# Mutating a nanobody against a fibronectin type-III domain

The target is a mammalian fibronectin type-III domain-containing protein, possibly just one domain of it. The site lies mostly on β-strands and is rich in lysine and arginine, with histidine and aromatic residues among them.

Target sequence: MASLFPGVTDPSAPPAPANLQLANSTVNSDGTVTVTIAWDLPEEPDIPVHHYKVFWSWTVSNKSLVPTKKKRRKTTDGLQNFVILERLQPDYDYTVELQAITYWGQTRLKSAKVSLHFTSPHPTNYSK

Starting nanobody: QVQLVESGGGLVQAGGSLRLSCAASGRTFNDDSMGWFRQAPGKEREFVAVVDEFGMQPDYAHSVKGRFTISRDNAKNTVYLQMNSLKPEDTAVYYCAVLEDIDDYSEFAYWGQGTQVTVSS

Folding the sequences together gives this model.
């Protein structure tokens, strides 16, 4: 049976995103952190990327005896090469994972996840 | 704040159909995989169906495959379970859930309160 896309007869996972990096980080006036995560889009993919799945996680050691891992997720359009993550805590170690998602019919095809680690900035007391 | 509210349960004869709905509030879940689980009396909660954030990659427990269909409407912040050809062994409380990852049914962020489905012979 002929493929819906020329040259694609057996769908395969999209390539892992390249050059995942922290492009910007800003401490907001309320003490939260906003970061921009960026990557390279694939050139001429066999199947267009439908969206990217972004995960970020950190460990909270507040008044609990046992540290608690937090994880959040967000999607962004397959033509977008960045995402803005908001309301991060200052002075935490974050792990960001990124995965490209394509669909062949209803079948979800997923790239390998790539990851980025960073420490969010410390807030300043300029405004008090 | 975040609430998942199931509806559409009830009593139905074997061979009948029901459609469950799960309305989410407090935030949108357009970025999240969602699923259905069930718990019969005296049994552990078991996986029923899951669908990804775009309504794709549906997956089903073997016992319901071919009879149940999961779908979602992100504009309404709602996930559905169409249950056809119901059997007495489908009797359970049905829960909707937001999953941490579609590939790991053991990790989930939110549960609903449940809706009872009773299938009479």
């Amino acid at each position: 049976m002929a493929s819906l896309f020329p040259g694609v007869t057996d769908p395969s996972a999209p390539p892992a995103p390249a050059n995942l990096q922290l492009a910007n980080s800003t401490v907001n006036s309320d003490g939260t952190v906003t970061v921009t995560i960026a990557w390279d889009l694939p050139e001429e993919p066999d199947i267009p990327v439908h969206h990217y799945k972004v995960f970020w996680s950190w460990t909270v050691s507040n008044k609990s005896l046992v540290p608690t891992k937090k994880k959040r997720r967000k999607t962004t359009d397959g033509l977008q090469n960045f995402v803005i993550l908001e309301r991060l805590q200052p002075d935490y170690d974050y792990t960001v994972e990124l995965q490209a998602i394509t669909y062949w019919g209803q079948t979800r095809l997923k790239s390998a996840k790539v990851s980025l680690h960073f420490t969010s900035p410390h807030p300043t007391n300029y405004s008090k | 704040q975040v609430q998942l509210v199931e509806s559409g349960g009830g009593l139905v004869q074997a061979g009948g159909s029901l459609r469950l709905s799960c309305a989410a509030s407090g935030r949108t879940f357009n970025d999240d995989s969602m699923g259905w689980f069930r718990q019969a009396p005296g049994k552990e909660r078991e996986f029923v169906a899951v669908v990804d954030e775009f309504g794709m990659q549906p997956d089903y427990a073997h016992s319901v495959k071919g009879r149940f269909t999961i779908s979602r409407d992100n504009a309404k912040n709602t996930v559905y379970l169409q249950m056809n050809s119901l059997k007495p062994e489908d009797t359970a409380v049905y829960y909707c859930a937001v999953l941490e990852d579609i590939d790991d049914y053991s990790e989930f962020a939110y549960w609903g309160q449940g809706t009872q489905v009773t299938v009479s012979s």

Every structure and outcome here comes from computation rather than measurement. Numbering runs sequentially along each chain, without an antibody scheme. Each trial mutates the nanobody and is compared with the parent sequence, meaning the best design so far.

## Trial 1: glutamate in place of Asp31, asparagine in place of Gly55

In CDR1, Asp31 hydrogen-bonds to target Lys53 and Thr75 and rests against Lys74. In CDR2, Gly55 grazes target Gln106. With both mutations applied, predicted binding is reduced. The variant has no reliable placement, and neither mutation can be singled out.

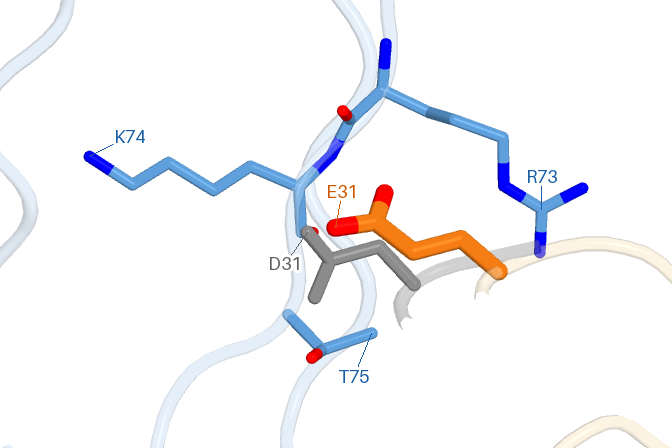
Glutamate (orange) in place of Asp31 (gray), with target Arg73, Lys74 and Thr75 (blue). The close-ups each come from a single predicted structure, whose polar contacts are dashed; only those that persist from model to model count as bonds in the text.

## Trial 2: methionine in place of Phe54, proline in place of Ile102

Phe54 in CDR2 lies against target His50, His51 and Tyr103, while Ile102 in CDR3 has no consistent contact. If these mutations are introduced, the computed verdict is weaker binding. No dependable pose emerges. Proline may restrict the CDR3 backbone, but this pair cannot establish that.

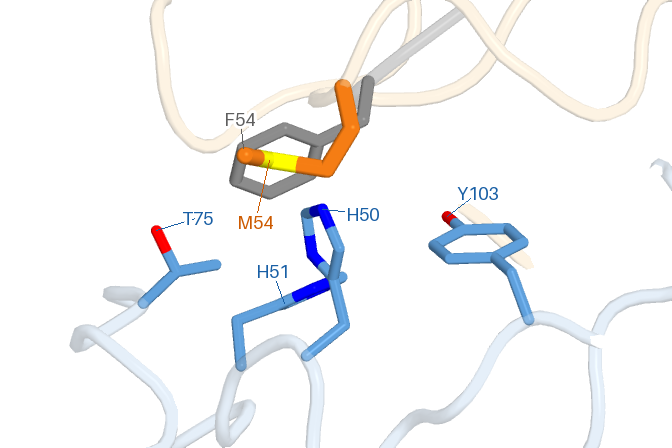
Methionine in place of Phe54, with target His50, His51, Thr75 and Tyr103.

## Trial 3: alanine in place of Ser33

Ser33 in CDR1 makes no lasting target contact. Alanine seems to help predicted binding and joins the parent sequence. It only brushes target Lys53, while packing against target Thr75 passes from binder Glu53 to Asp31. The benefit may be indirect, through how the loops settle.

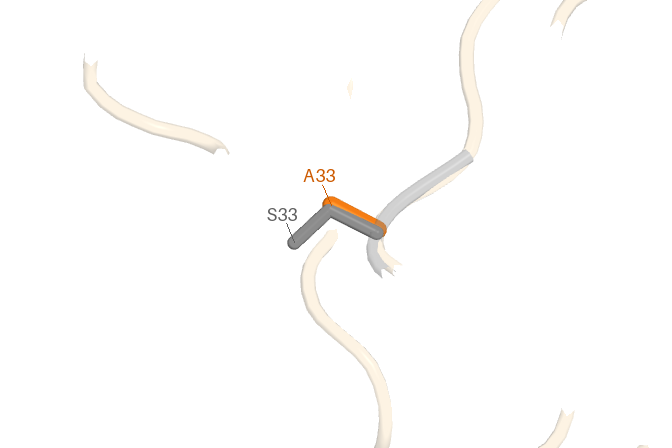
Alanine in place of Ser33, with no target residue close enough to draw.

## Trial 4: isoleucine in place of Met56

Met56 in CDR2 leans on target Tyr103 and Gln106. The sequence containing isoleucine is predicted to bind more loosely. Its placement is uncertain, but a shorter, β-branched side chain may follow this surface less well than flexible methionine.

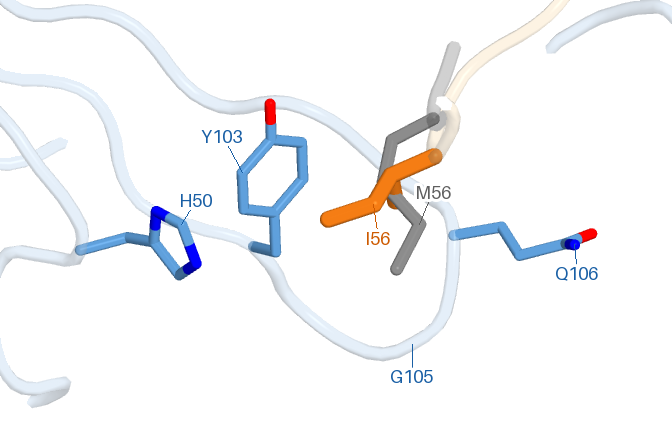
Isoleucine in place of Met56, with target His50, Tyr103, Gly105 and Gln106.

## Trial 5: arginine in place of Gly55

Gly55 only just reaches target Gln106. For the arginine variant, the modelled interface is far worse. No pose is trustworthy. Plausibly the loop needs glycine's small size or backbone freedom, and a positive charge could add repulsion near target Arg108 and Lys110.

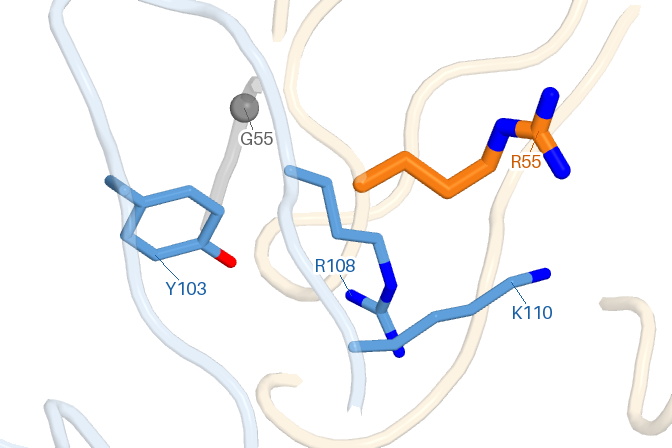
Arginine in place of Gly55, laid onto the parent's pose, with target Tyr103, Arg108 and Lys110.

## Trial 6: tyrosine in place of Leu99

Leu99 in CDR3 lightly contacts target Arg73. If you put tyrosine here, predicted binding goes down sharply. The complex cannot be modelled with confidence. So faint a contact hardly explains the loss, and the ring may instead disturb the loop's shape.

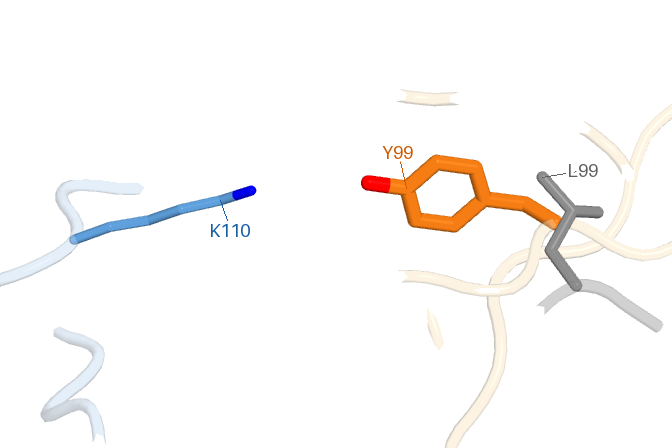
Tyrosine in place of Leu99, with target Lys110.

## Trial 7: alanine in place of Gln57

Gln57 in CDR2 shares a backbone-to-backbone hydrogen bond with target Gln106. It also rests on target Arg108 and hydrogen-bonds to its backbone. With alanine applied, predicted binding is enhanced, and the mutation is kept.

Ala57 retains the Gln106 bond and the Arg108 packing. Target Arg108 trades its salt bridge with binder Glu53 for one with Asp103, although some other contacts lapse. A smaller side chain may let that arginine settle differently.

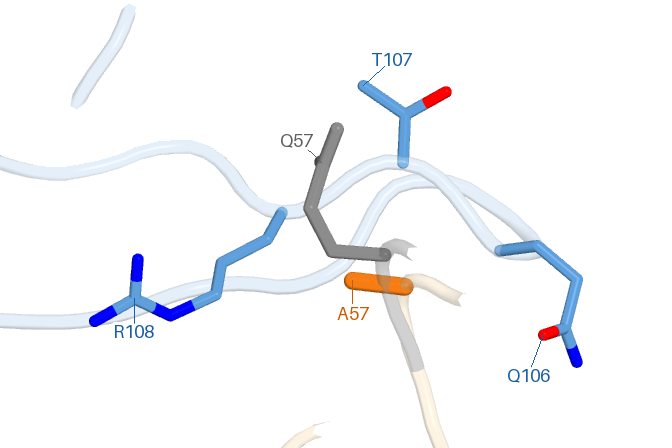
Alanine in place of Gln57, with target Gln106, Thr107 and Arg108.

## Trial 8: glycine in place of Asp32, arginine in place of Asp103

Asp32 in CDR1 forms a salt bridge with target Arg73, and Asp103 in CDR3 pairs with target Arg108 and Lys110. If both are replaced, the predicted verdict is impairment.

Gly32 scarcely reaches Arg73, Arg103 finds no steady partner, and binder Asp101 loses target Phe55 and Lys113. Lost charge pairing probably outweighs the contacts gained elsewhere, though each mutation's share is unknown.

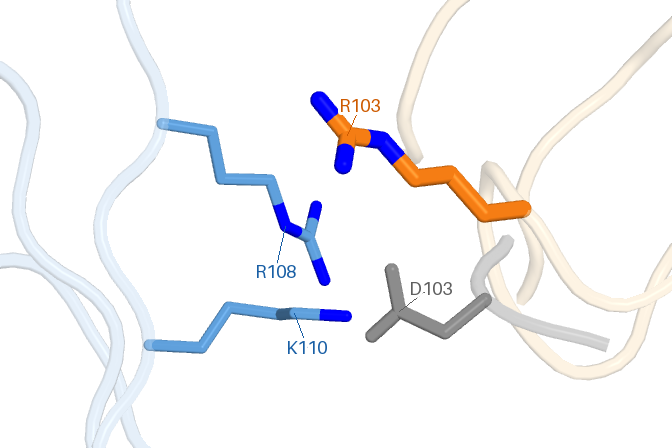
Arginine in place of Asp103, with target Arg108 and Lys110.

## Trial 9: glutamate in place of Asp31, methionine in place of Phe108

Asp31 touches target Lys74 and hydrogen-bonds to Thr75, while Phe108 in CDR3 has no regular target partner. This pair seems to hurt predicted binding.

Glu31 merely skims target Arg73, Lys74 and Thr75, and Met108 stays unengaged. Glutamate's extra length may spoil the hydrogen-bond geometry, but an internal effect of Met108 remains possible.

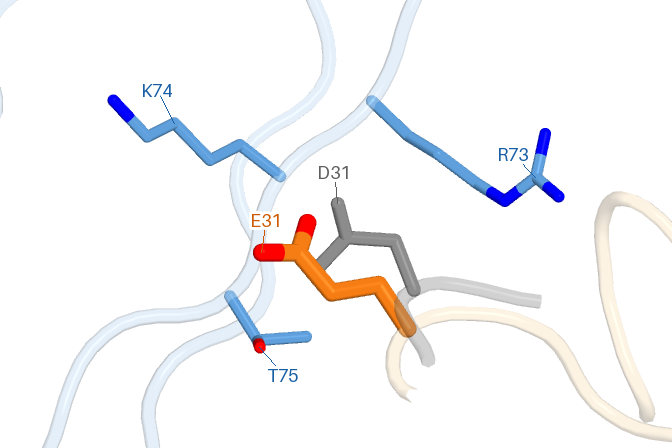
Glutamate in place of Asp31, with target Arg73, Lys74 and Thr75.

## Trial 10: tyrosine in place of Pro58

Pro58 in CDR2 makes glancing contact with target Gln106. The sequence containing tyrosine is expected to bind much more loosely. It finds no convincing pose. Proline may hold the neighbouring backbone in position, or tyrosine may simply be too bulky.

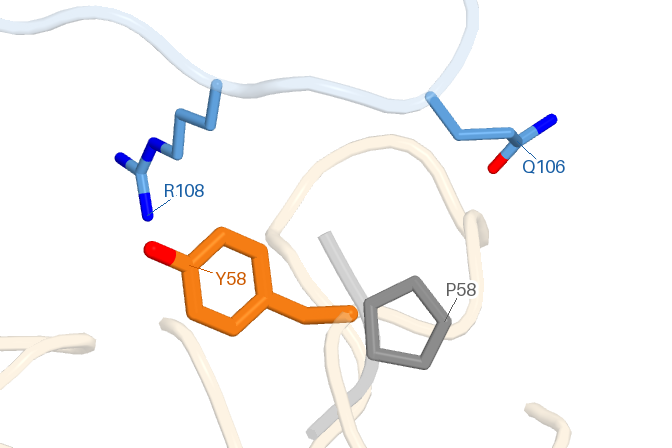
Tyrosine in place of Pro58, with target Gln106 and Arg108.

## Trial 11: arginine in place of Asp52

Asp52 in CDR2 sits against target Tyr103 and hydrogen-bonds to it. For the arginine variant, modelled binding is about the same, so the parent sequence stands.

The pose shifts. Arg52 hydrogen-bonds to target Gln106, and binder Glu53 picks up target Tyr103 and Arg108, while CDR1 loses its bonds to target Arg73 and Thr75. The gains and losses apparently cancel.

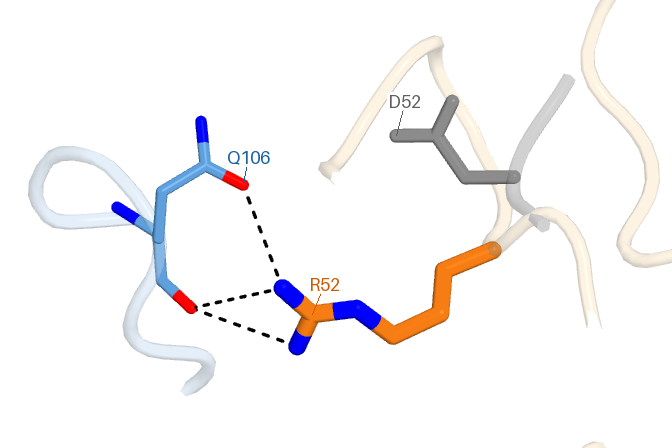
Arginine in place of Asp52, with target Gln106 and the old binder laid onto the new pose.

## Trial 12: alanine in place of Asp32, leucine in place of Phe108

Asp32 pairs with target Arg73, and Phe108 has no stable target contact. If you make both mutations, predicted binding goes down.

Ala32 only grazes Arg73, and Leu108 gains no partner. Binder Asp31 also loses its hydrogen bonds to target Thr75, and Glu53 its salt bridge to target Lys53. The missing acid is a likely cause, though it is not isolated here.

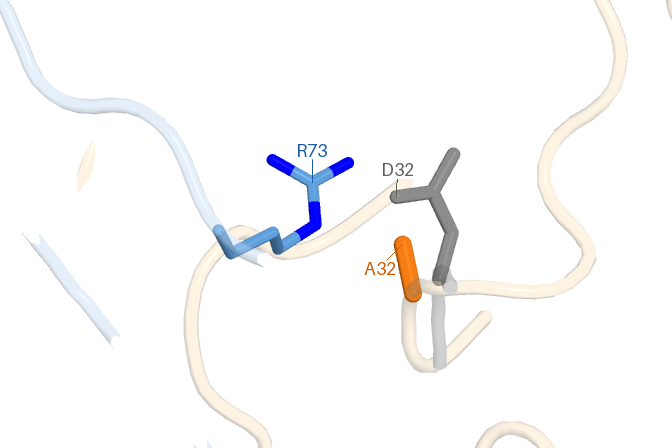
Alanine in place of Asp32, with target Arg73.

## Trial 13: asparagine in place of Asp32

This mutation keeps the shape of target Arg73's partner but removes its charge. With asparagine applied, computed binding is reduced.

Asn32 hardly contacts Arg73, and the same bonds from binder Asp31 and Glu53 disappear, although binder Asp103 now pairs with target Lys53. This suggests that the charge itself matters.

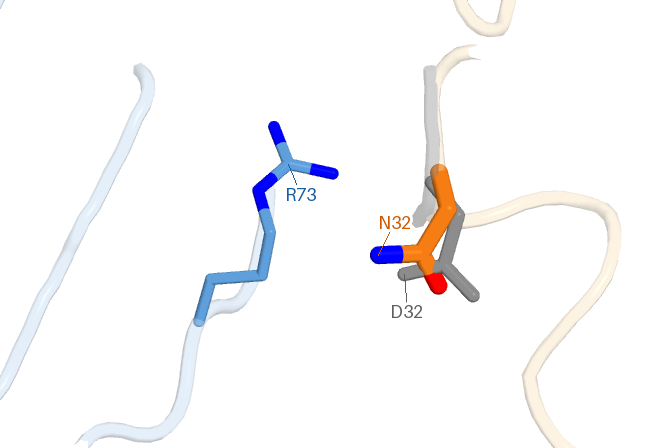
Asparagine in place of Asp32, with target Arg73.

## Trial 14: tyrosine in place of Asp32

Here an aromatic ring replaces the acid that bridges to target Arg73. The computed verdict for binding is impairment.

Tyr32 only brushes Arg73. Binder Glu53 switches from target Lys53 to Arg73, and binder Asp31 again loses its bonds to target Thr75. Bulk seems a poor substitute for charge.

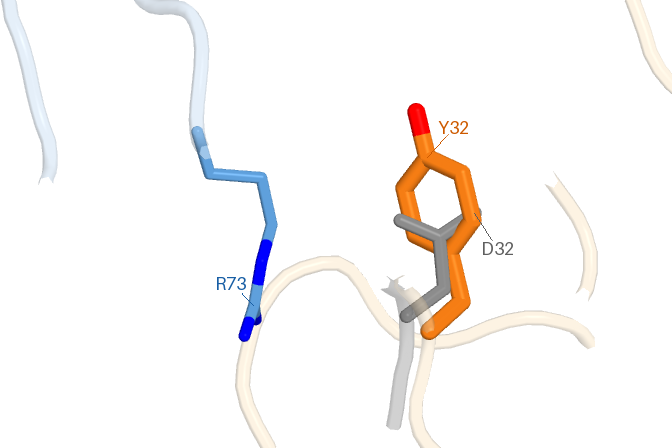
Tyrosine in place of Asp32, with target Arg73.

## Trial 15: methionine in place of both Phe54 and Ile102

In the parent sequence, Phe54 rests on target His50 and His51, and Ile102 just reaches target Arg108. The pair seems to help predicted binding, and both mutations carry forward.

Met54 keeps the histidines and adds target Tyr103. Met102 settles against Arg108, which loses its salt bridge to binder Asp103. Flexible nonpolar chains plausibly fit these surfaces better, though neither earns the credit alone. The contrast with trial 2 casts suspicion on proline, but the parent sequence also differs.

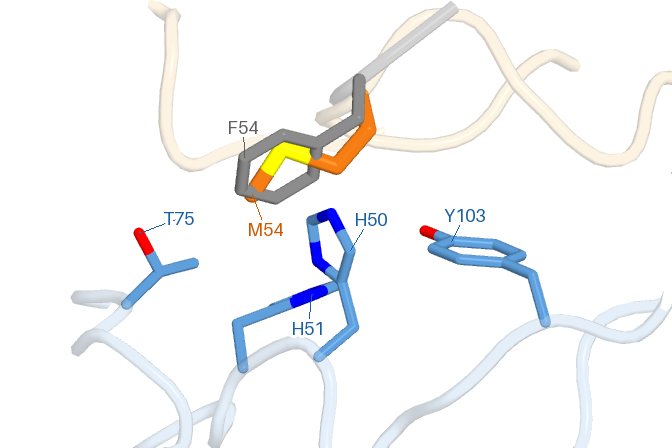
Methionine in place of Phe54, with target His50, His51, Thr75 and Tyr103.

## Trial 16: aspartate in place of Ala109

Ala109 in CDR3 has marginal contact with target Arg73. The sequence containing aspartate is predicted to bind about as tightly and is not adopted.

Asp109 forms a salt bridge with Arg73, but binder Asp32 loses its packing there. Another acid may add little to an arginine that is already paired.

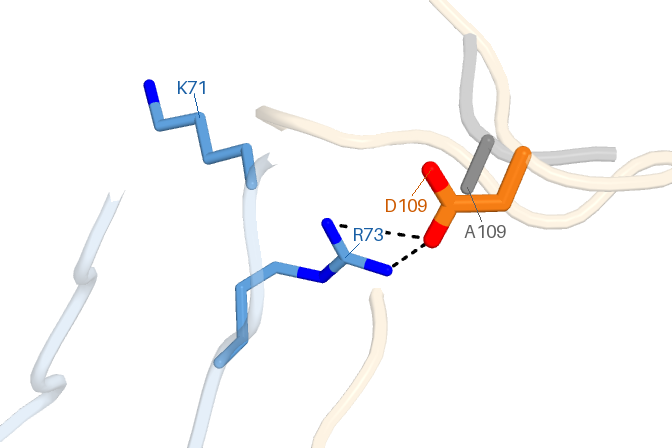
Aspartate in place of Ala109, with target Lys71 and Arg73.

## Trial 17: tyrosine in place of Asp31, leucine in place of Asp103

Asp31 holds target Lys74 and Thr75, while Asp103 bridges to target Lys110. For this variant, modelled binding is far worse. No credible pose remains. Removing acids from both loops probably costs their polar contacts, but the effects cannot be separated.

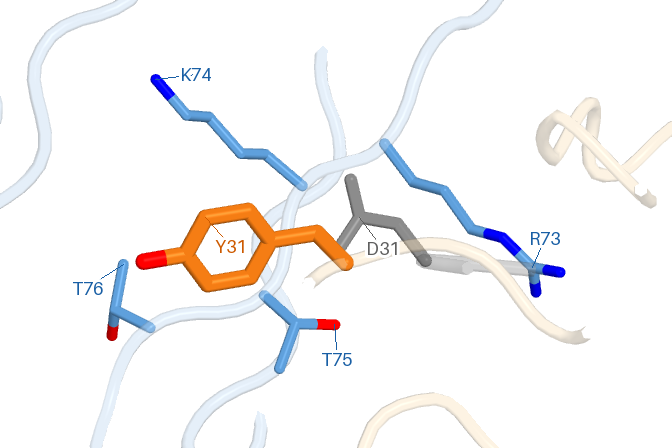
Tyrosine in place of Asp31, with target Arg73, Lys74, Thr75 and Thr76.

## Trial 18: glutamine in place of Glu53

Glu53 hydrogen-bonds to target His51 and forms salt bridges with target Lys53 and Arg108. If you make it glutamine, predicted binding drops steeply. The nanobody's placement becomes uncertain. Glutamine is nearly the same size, so the lost charge is the likeliest explanation.

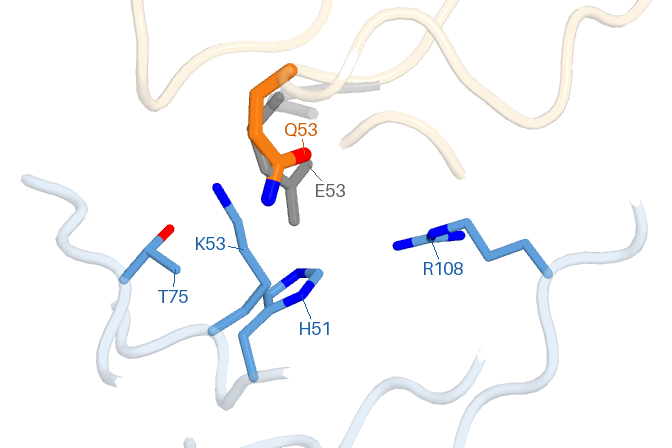
Glutamine in place of Glu53, with target His51, Lys53, Thr75 and Arg108.

## The resulting design

The best design comes from trial 15, with alanine in place of Ser33 and Gln57 and methionine in place of Phe54 and Ile102. It is predicted to bind far better than the start, with moderate confidence in the modelled interface.

Final sequence: QVQLVESGGGLVQAGGSLRLSCAASGRTFNDDAMGWFRQAPGKEREFVAVVDEMGMAPDYAHSVKGRFTISRDNAKNTVYLQMNSLKPEDTAVYYCAVLEDMDDYSEFAYWGQGTQVTVSS

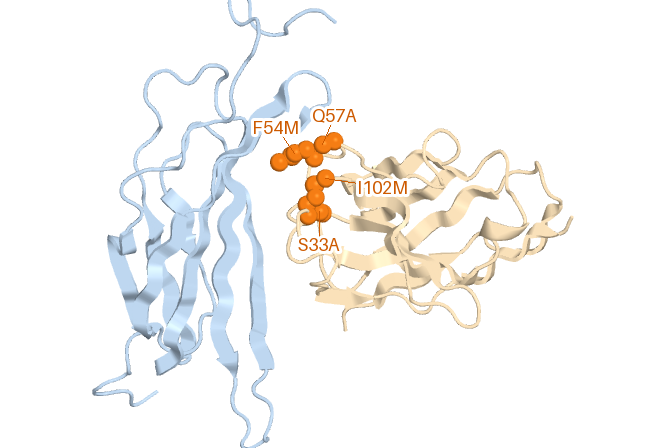
The final complex, with the target pale blue, the binder pale orange and side chains that differ from the start as orange spheres.

## What this target wants from a binder

The predictions favor well-placed acids against this basic face. The clearest cases are binder Asp32 against target Arg73 and binder Glu53 against target Lys53 and Arg108, where even the matching amides fall short. Binder Asp31, bonded to target Thr75, and Asp103, paired with target Lys110, also look worth keeping, though that evidence comes from paired mutations. Net charge is an incomplete guide, since an added acid at binder position 109 or a reversed charge at 52 changes little.

Around those acids, the predictions favor flexible nonpolar side chains: binder Met54 on target His50, His51 and Tyr103, Met56 on target Tyr103 and Gln106, and Met102 on target Arg108. Small alanines suit binder positions 33 and 57.

On the nanobody, the predictions argue against neutralizing the key acids, and against isoleucine at 56, arginine at 55, tyrosine at 58 or 99, and possibly proline at 102. Gly55, Pro58 and Leu99 make little target contact, yet the bulky replacements tried there are strongly disfavored, so light contact does not mean a position is free to change.